# A nanobody against the bacterial UPF0102 protein C0617_16230

The nanobody covers a surface of the bacterial UPF0102 protein C0617_16230 where a helix, neighboring strands and the C-terminal tail meet.

Target sequence: MTEERLSLGRWGEEQASRFLRRKGMKILDRNMRTPVGEIDIVARLGKTLVFVEVKTRSSDAFGSPQEAVGPAKQRQILRTAQWYLGAGKGRGLQPRFDVVAVRPGQGGAASIEHIEDAFGA

Starting nanobody: QLQLVESGGGLVQAGGSMRLSCAASGFTGNYRMGWHRQAPGKQRELVAKINFGTTIYDDSVKGRFTISRDNTKNTVYLQMNSLKVEDTAVYYCAASIFNVNGYSTYWGQGTQVTVSS

The predicted pose of the binder on its target:
Amino acid sequence: MTEERLSLGRWGEEQASRFLRRKGMKILDRNMRTPVGEIDIVARLGKTLVFVEVKTRSSDAFGSPQEAVGPAKQRQILRTAQWYLGAGKGRGLQPRFDVVAVRPGQGGAASIEHIEDAFGA
Amino acid sequence: QLQLVESGGGLVQAGGSMRLSCAASGFTGNYRMGWHRQAPGKQRELVAKINFGTTIYDDSVKGRFTISRDNTKNTVYLQMNSLKVEDTAVYYCAASIFNVNGYSTYWGQGTQVTVSS
């Protein structure tokens, strides 16, 4: 992964964090790593525990503004969330899995699409 | 014991309306609730689901069906308007929770909805 992609990813995650805070969420963890996977952002909104996958794009050249998380990544996120809960975190909260897509906008502003409850049963 | 009890199904003419109800008992914690349906010879498919503040609809029912939830009665509703023959199916109430074991989904017995032309 190039330095440019790493910088864009860090920027995108920061933009997603700020966006989620503006929506009233409390950020609990970022880049939460476990033996079975990693989750980009773990947040809380009331009694909801929100696991967030951040998708950062440099342009629209690769398809639609909405970008689905593939089945393998969904399974990894679900397993990682199970580990998180098994460690005793998030008791009493209902898990939800969101996607936040971030792109650079005009004038350096972020263009953000938030897909609530993007996958899961 | 956990129970989901559907009511409100039956026979209706195309273009008509019907309201389904599903009462939940024995469930603790925050549950995602929803409706699925299974037409003859087809797989069970999502119709609508509701979580705190969030609703999701299958594209085939958007604008025609409305899911709502009364947490004080532990009951979820499906208001079905502008019904089509293609909506004919057994409608199942579902309740789902995600925990250390992944998703657990509980199903009602189903209620038949038949839309006649």

Numbering runs sequentially along each chain, without an antibody scheme. All structures and binding effects here are computed, and none has been tested by experiment.

The target's helix and adjacent strand form a largely hydrophobic patch around Leu85, Pro95 and Phe97, covered by Phe98 of the binder's CDR3. The target's tail offers acidic Asp117 and the backbone of Gly120 and Ala121 to the binder's Arg32 in CDR1 and Lys49 in CDR2.

## CDR3 and CDR1 along the helix and tail

Trial 1, V100A, leaves predicted affinity about the same. Alanine keeps this CDR3 position's backbone hydrogen bond to target Gln82 but gives up valine's contact with Leu85. Binder Tyr103 gains a bond to the backbone of target Ala121, which may compensate. The starting design stays.

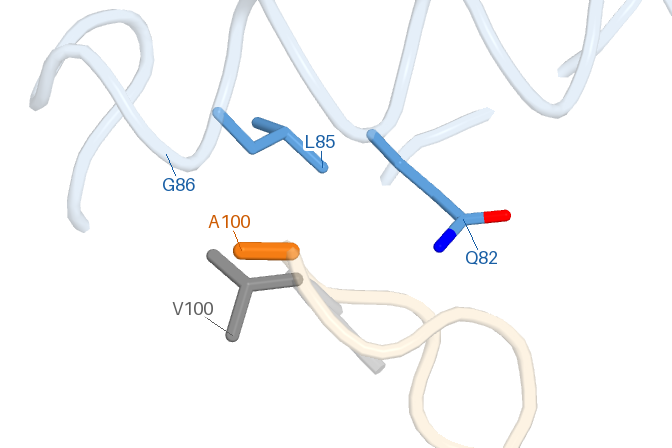
V100A beside target Gln82, Leu85 and Gly86, with the old side chain gray, the new one orange and target residues blue. In every panel, a dashed line is a polar contact in that particular model; only those that persist from model to model count as bonds in the text.

Trial 2 pairs R32V with N101H and ranks worse. Binder Arg32 forms a salt bridge with target Asp117 and bonds to the Ala121 backbone, whereas binder Asn101 only grazes target Gln82. The variant cannot be placed reliably. Valine's lack of charge is a plausible cause, but the two substitutions are not separated.

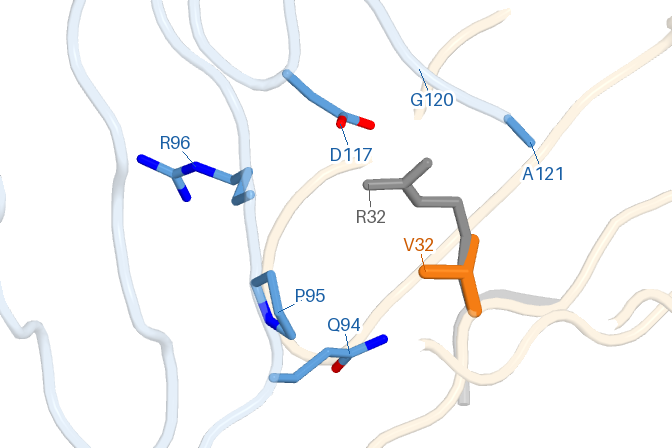
R32V laid onto the earlier design's pose, near target Gln94, Pro95, Arg96, Asp117, Gly120 and Ala121.

In trial 3, F98L with Y103F is predicted to impair binding severely. Binder Phe98 spans the hydrophobic patch, and Tyr103 rests against target Phe97, Gly120 and Ala121. Leucine offers less surface and phenylalanine lacks tyrosine's hydroxyl, but the variant's pose is too uncertain to show which loss matters.

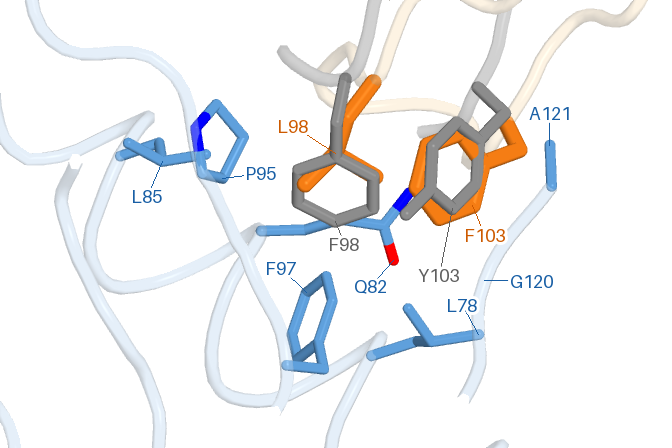
F98L and Y103F among target Leu78, Gln82, Leu85, Pro95, Phe97, Gly120 and Ala121.

Trial 4, S96G, ranks far worse. This CDR3 serine makes only marginal contact with target Gln94 and Ala121, and the variant has no dependable pose. Contacts do not explain the drop; glycine may loosen the loop that presents binder Phe98.

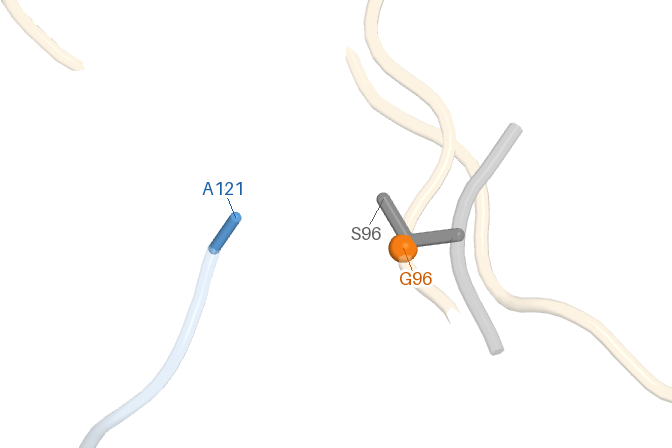
S96G near target Ala121.

## CDR2 and the tip of CDR3

Trial 5, F52N, is predicted to improve binding. Phenylalanine at this CDR2 position scarcely reaches target Gln94, while asparagine hydrogen-bonds to both Thr48 and Gln94. Binder Asn51 also settles against target Gln94. A small amide seems to suit this polar edge better than an aromatic ring, and F52N is carried forward.

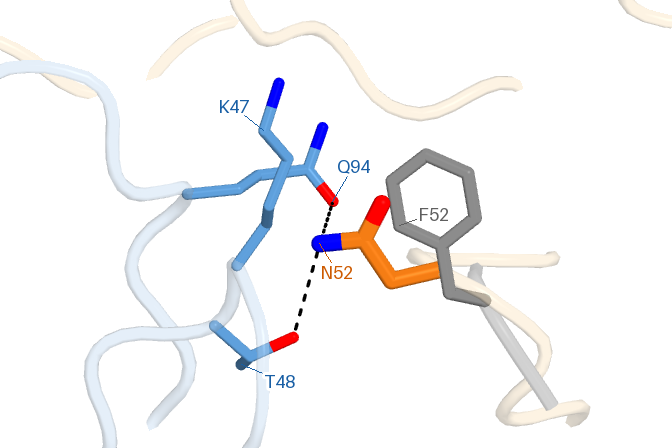
F52N beside target Lys47, Thr48 and Gln94.

Trial 6 combines I56K with V100A, and predicted affinity increases. In CDR2, Lys56 keeps isoleucine's packing against target Asp117 and adds hydrogen bonds to the Glu116 and Asp117 backbone. Binder Ala100 again gives up target Leu85. Binder Lys49 gains packing against target Asp117, while binder Tyr103 trades contact with target Phe97 for a bond to the Ala121 backbone. V100A alone is neutral in trial 1, which points toward I56K, although the background differs. Both join the best design so far.

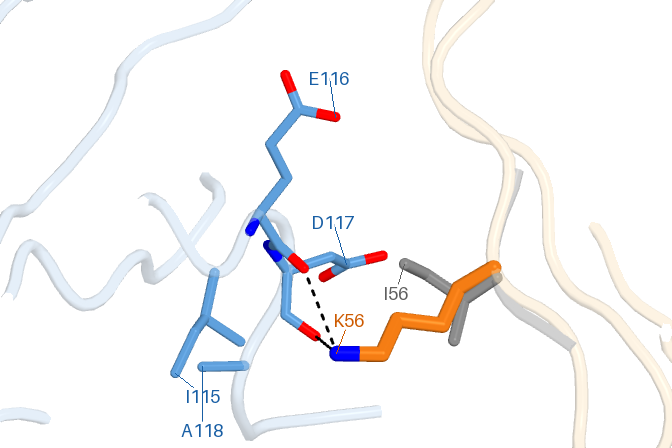
I56K beside target Ile115, Glu116, Asp117 and Ala118.

With N101Q in trial 7, the modelled interaction is essentially unchanged. Either amide merely brushes target Gln82, so the extra length appears to add nothing. The binder keeps Asn101.

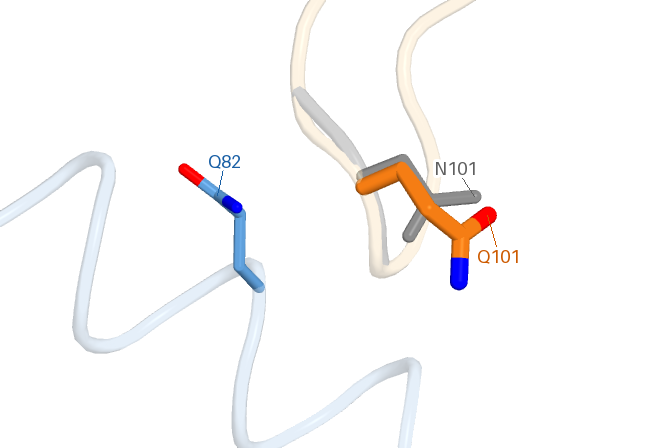
N101Q near target Gln82.

Trial 8, K49N, is predicted to destabilize the complex. Binder Lys49 lies against target Asp117, forms a salt bridge with it and bonds to the Gly120 backbone. Asparagine holds no lasting contact, and binder Tyr103 loses its bond to target Ala121. Lysine's reach and charge probably both help to hold the tail.

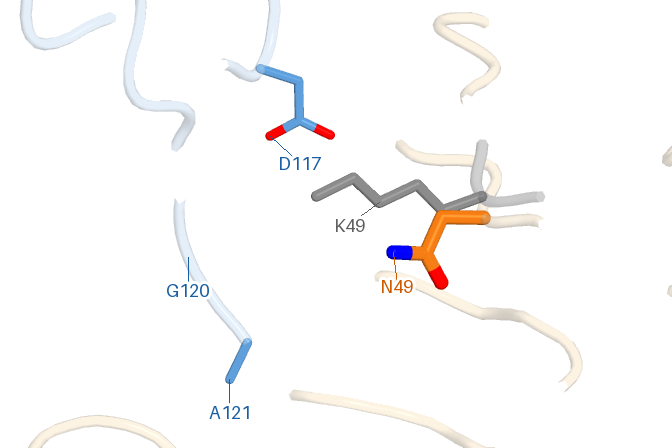
K49N facing target Asp117, Gly120 and Ala121.

Trial 9 introduces N52E and G102L, and predicted affinity decreases sharply. In the best design so far, Asn52 bonds to target Thr48 and the Lys47 backbone, while Gly102 in CDR3 skims target Gln82. The variant's placement is uncertain. Glutamate may fit the polar edge poorly, or leucine may distort the CDR3 tip.

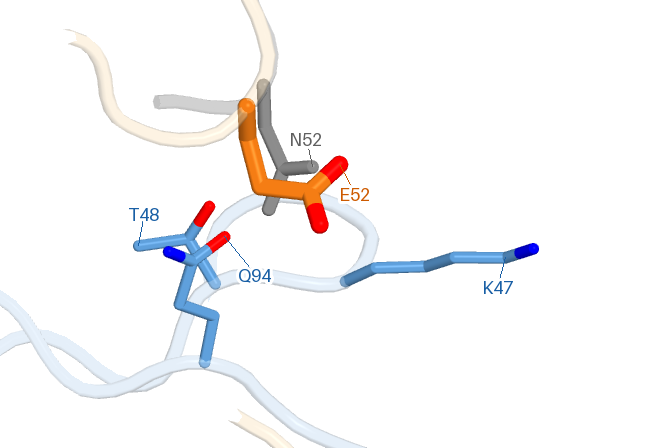
N52E near target Lys47, Thr48 and Gln94.

In trial 10, N51L makes the modelled interaction stronger. Both side chains at this CDR2 position lie against target Gln94, and the contact changes occur elsewhere. Binder Asn30 leaves target Leu93 to rest against Lys47 and bond to its backbone. Binder Arg32 gains a bond to the target's Pro95 backbone, while some packing against target Ala121 and Glu116 disappears. Leucine may help seat CDR1 more favorably, and it is carried forward.

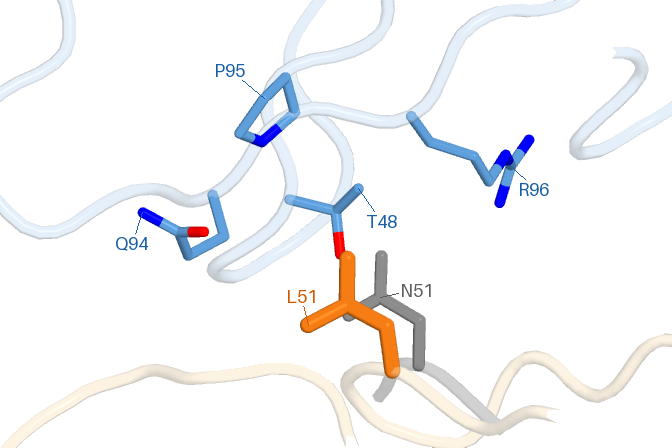
N51L among target Thr48, Gln94, Pro95 and Arg96.

## Around target Gln94 and Ala121

Trial 11, S96L with I97T, ranks far worse. In CDR3, Leu96 presses against target Ala121, which serine only grazes, and Thr97 loses isoleucine's faint contact with target Gln94. Binder Phe98 loses its backbone bond to that glutamine, and binder Asn30 and Thr54 lose packing against target Lys47 and Arg96, respectively. New contacts elsewhere evidently do not compensate. Together with trial 4, this suggests that Ser96 supports the loop's shape, though I97T may contribute.

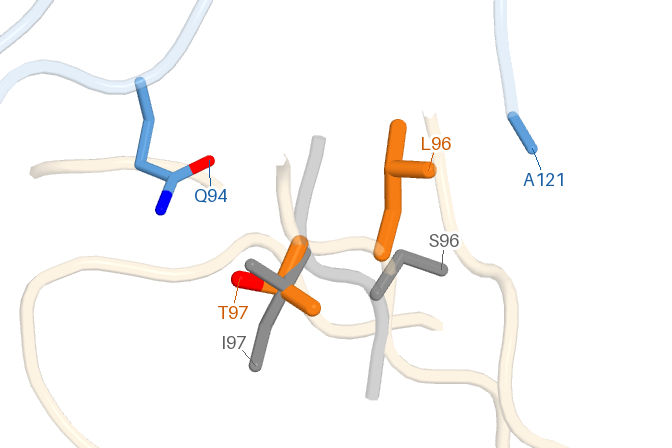
S96L and I97T near target Gln94 and Ala121.

Trial 12, R32N, is predicted to impair binding greatly. Asparagine keeps the bond to the target's Ala121 backbone but loses the Asp117 salt bridge and the Pro95 backbone bond. Contacts also shift in CDR2. This single substitution suggests that a long, positive side chain is needed to link the target's strand and tail.

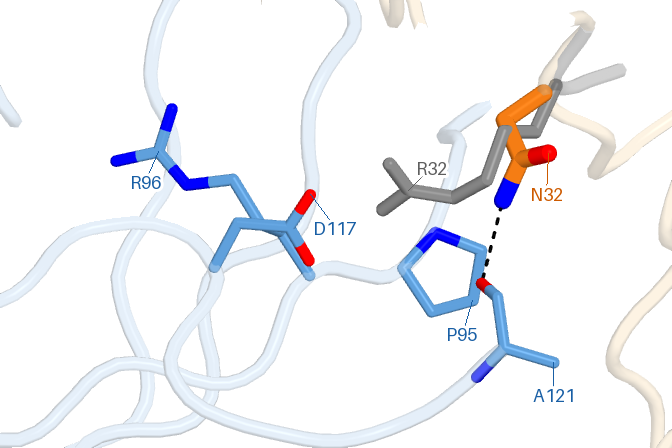
R32N facing target Pro95, Arg96, Asp117 and Ala121.

## The CDR2 rim and the helix face

Trial 13, G53D, ranks about the same. Neither residue at this CDR2 position makes sustained contact with the target, which may explain why the added charge is tolerated. Glycine stays.

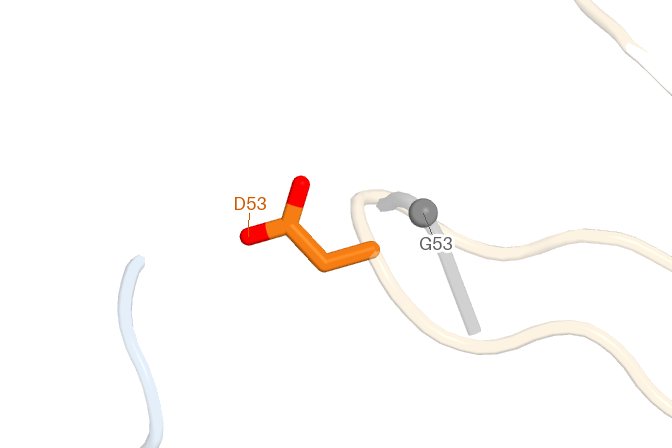
G53D, with no target residue close enough to be drawn.

Trial 14 pairs F98Y with A100H, and the modelled interaction gets weaker. Tyrosine keeps contact with target Gln82 and Leu85 and the backbone bond to Gln94, but loses Ala81, Pro95 and Phe97. Histidine loses alanine's backbone bond to target Gln82, and binder Tyr103 loosens its hold on the tail. A hydroxyl may be unwelcome in the hydrophobic patch, or histidine may be too bulky beside the helix.

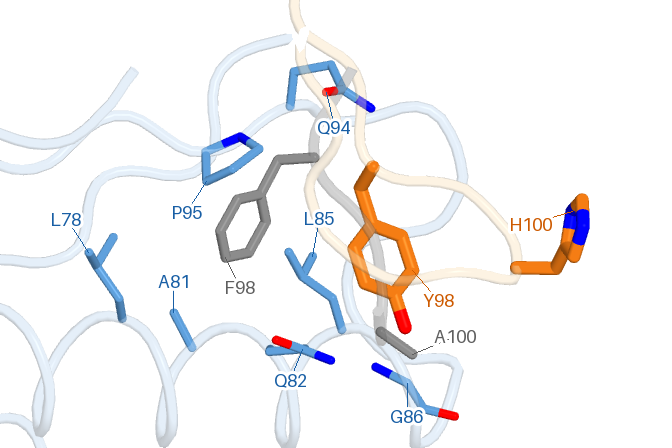
F98Y and A100H among target Leu78, Ala81, Gln82, Leu85, Gly86, Gln94 and Pro95.

N101L, in trial 15, has no clear effect on predicted affinity. Like asparagine and glutamine, leucine hardly reaches target Gln82, suggesting that polarity matters little here. It is not adopted.

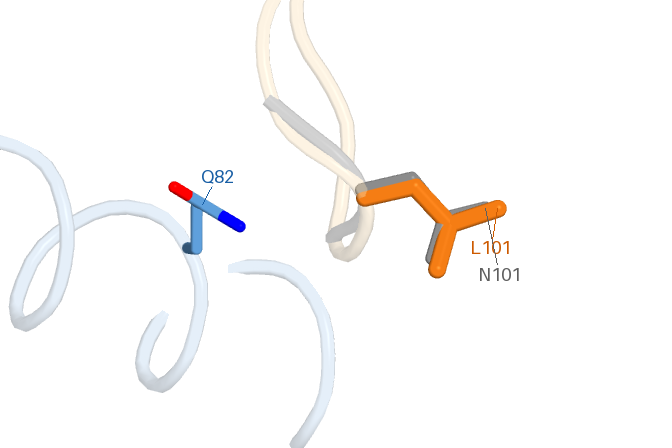
N101L near target Gln82.

Trial 16, K56M, ranks level with the best design so far. Methionine keeps the packing against target Asp117 but loses the Glu116 backbone bond. That bond and the positive charge therefore seem dispensable; a long, unbranched side chain may be what helps in trial 6. The binder keeps Lys56.

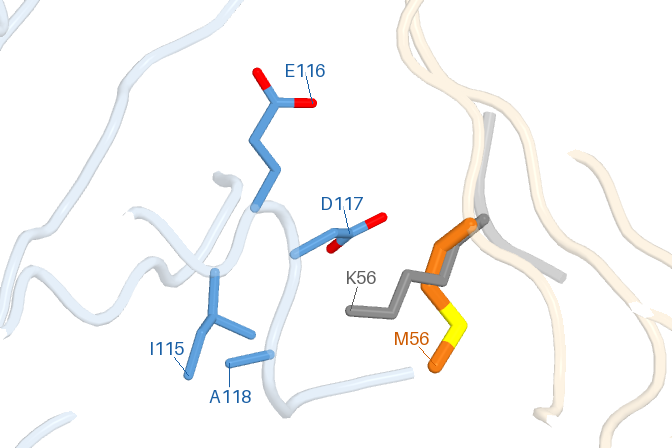
K56M beside target Ile115, Glu116, Asp117 and Ala118.

Trial 17 combines N52V with A100V and is predicted to destabilize the complex greatly. Binder Val52 loses the hydrogen bonds to target Lys47 and Thr48, only grazing the latter, while binder Val100 regains contact with target Leu85. Binder Arg32 and Phe98 lose their bonds to target Pro95 and Gln94, respectively. Since valine and alanine at position 100 rank alike in trial 1, N52V is the likelier cause, though it is not tested alone.

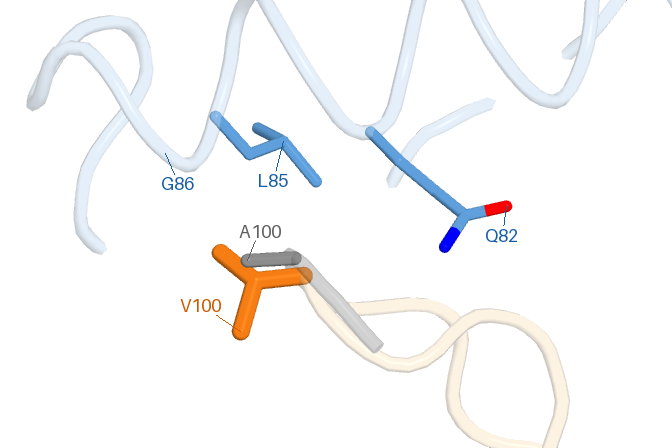
A100V beside target Gln82, Leu85 and Gly86.

## The whole interface

The overall best design comes from trial 10. It carries N51L, F52N, I56K and V100A, ranks far better than the start and has a confidently predicted interface.

Final nanobody: QLQLVESGGGLVQAGGSMRLSCAASGFTGNYRMGWHRQAPGKQRELVAKILNGTTKYDDSVKGRFTISRDNTKNTVYLQMNSLKVEDTAVYYCAASIFNANGYSTYWGQGTQVTVSS

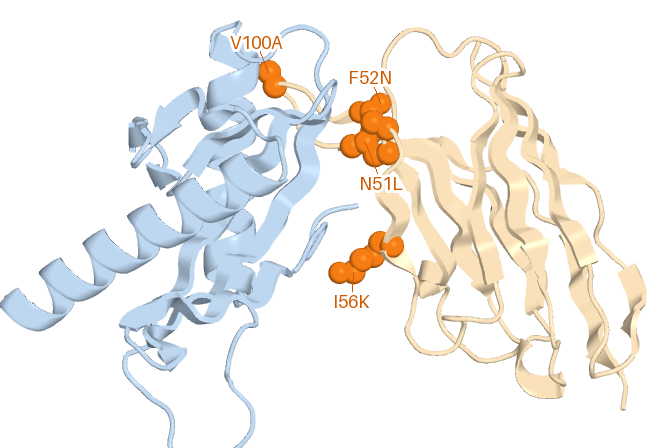
The final complex, with the target pale blue, the binder pale orange and side chains that differ from the start as orange spheres.

The predictions favor long, positive side chains at binder positions 32 and 49, where arginine and lysine engage target Asp117 and the tail's backbone. They favor Phe98 on the hydrophobic patch with Tyr103 beside it, although both are tested only in paired substitutions. In CDR2, they prefer leucine at 51, a small hydrogen-bonding amide at 52 and a long side chain, lysine or methionine, at 56.

Binder positions 53 and 101 tolerate the single substitutions tried, and position 100 accepts alanine or valine. The predictions argue against shortening Arg32 or Lys49, placing a hydrophobic residue at 52, or replacing the binder's Ser96, which appears to matter despite making little contact with the target.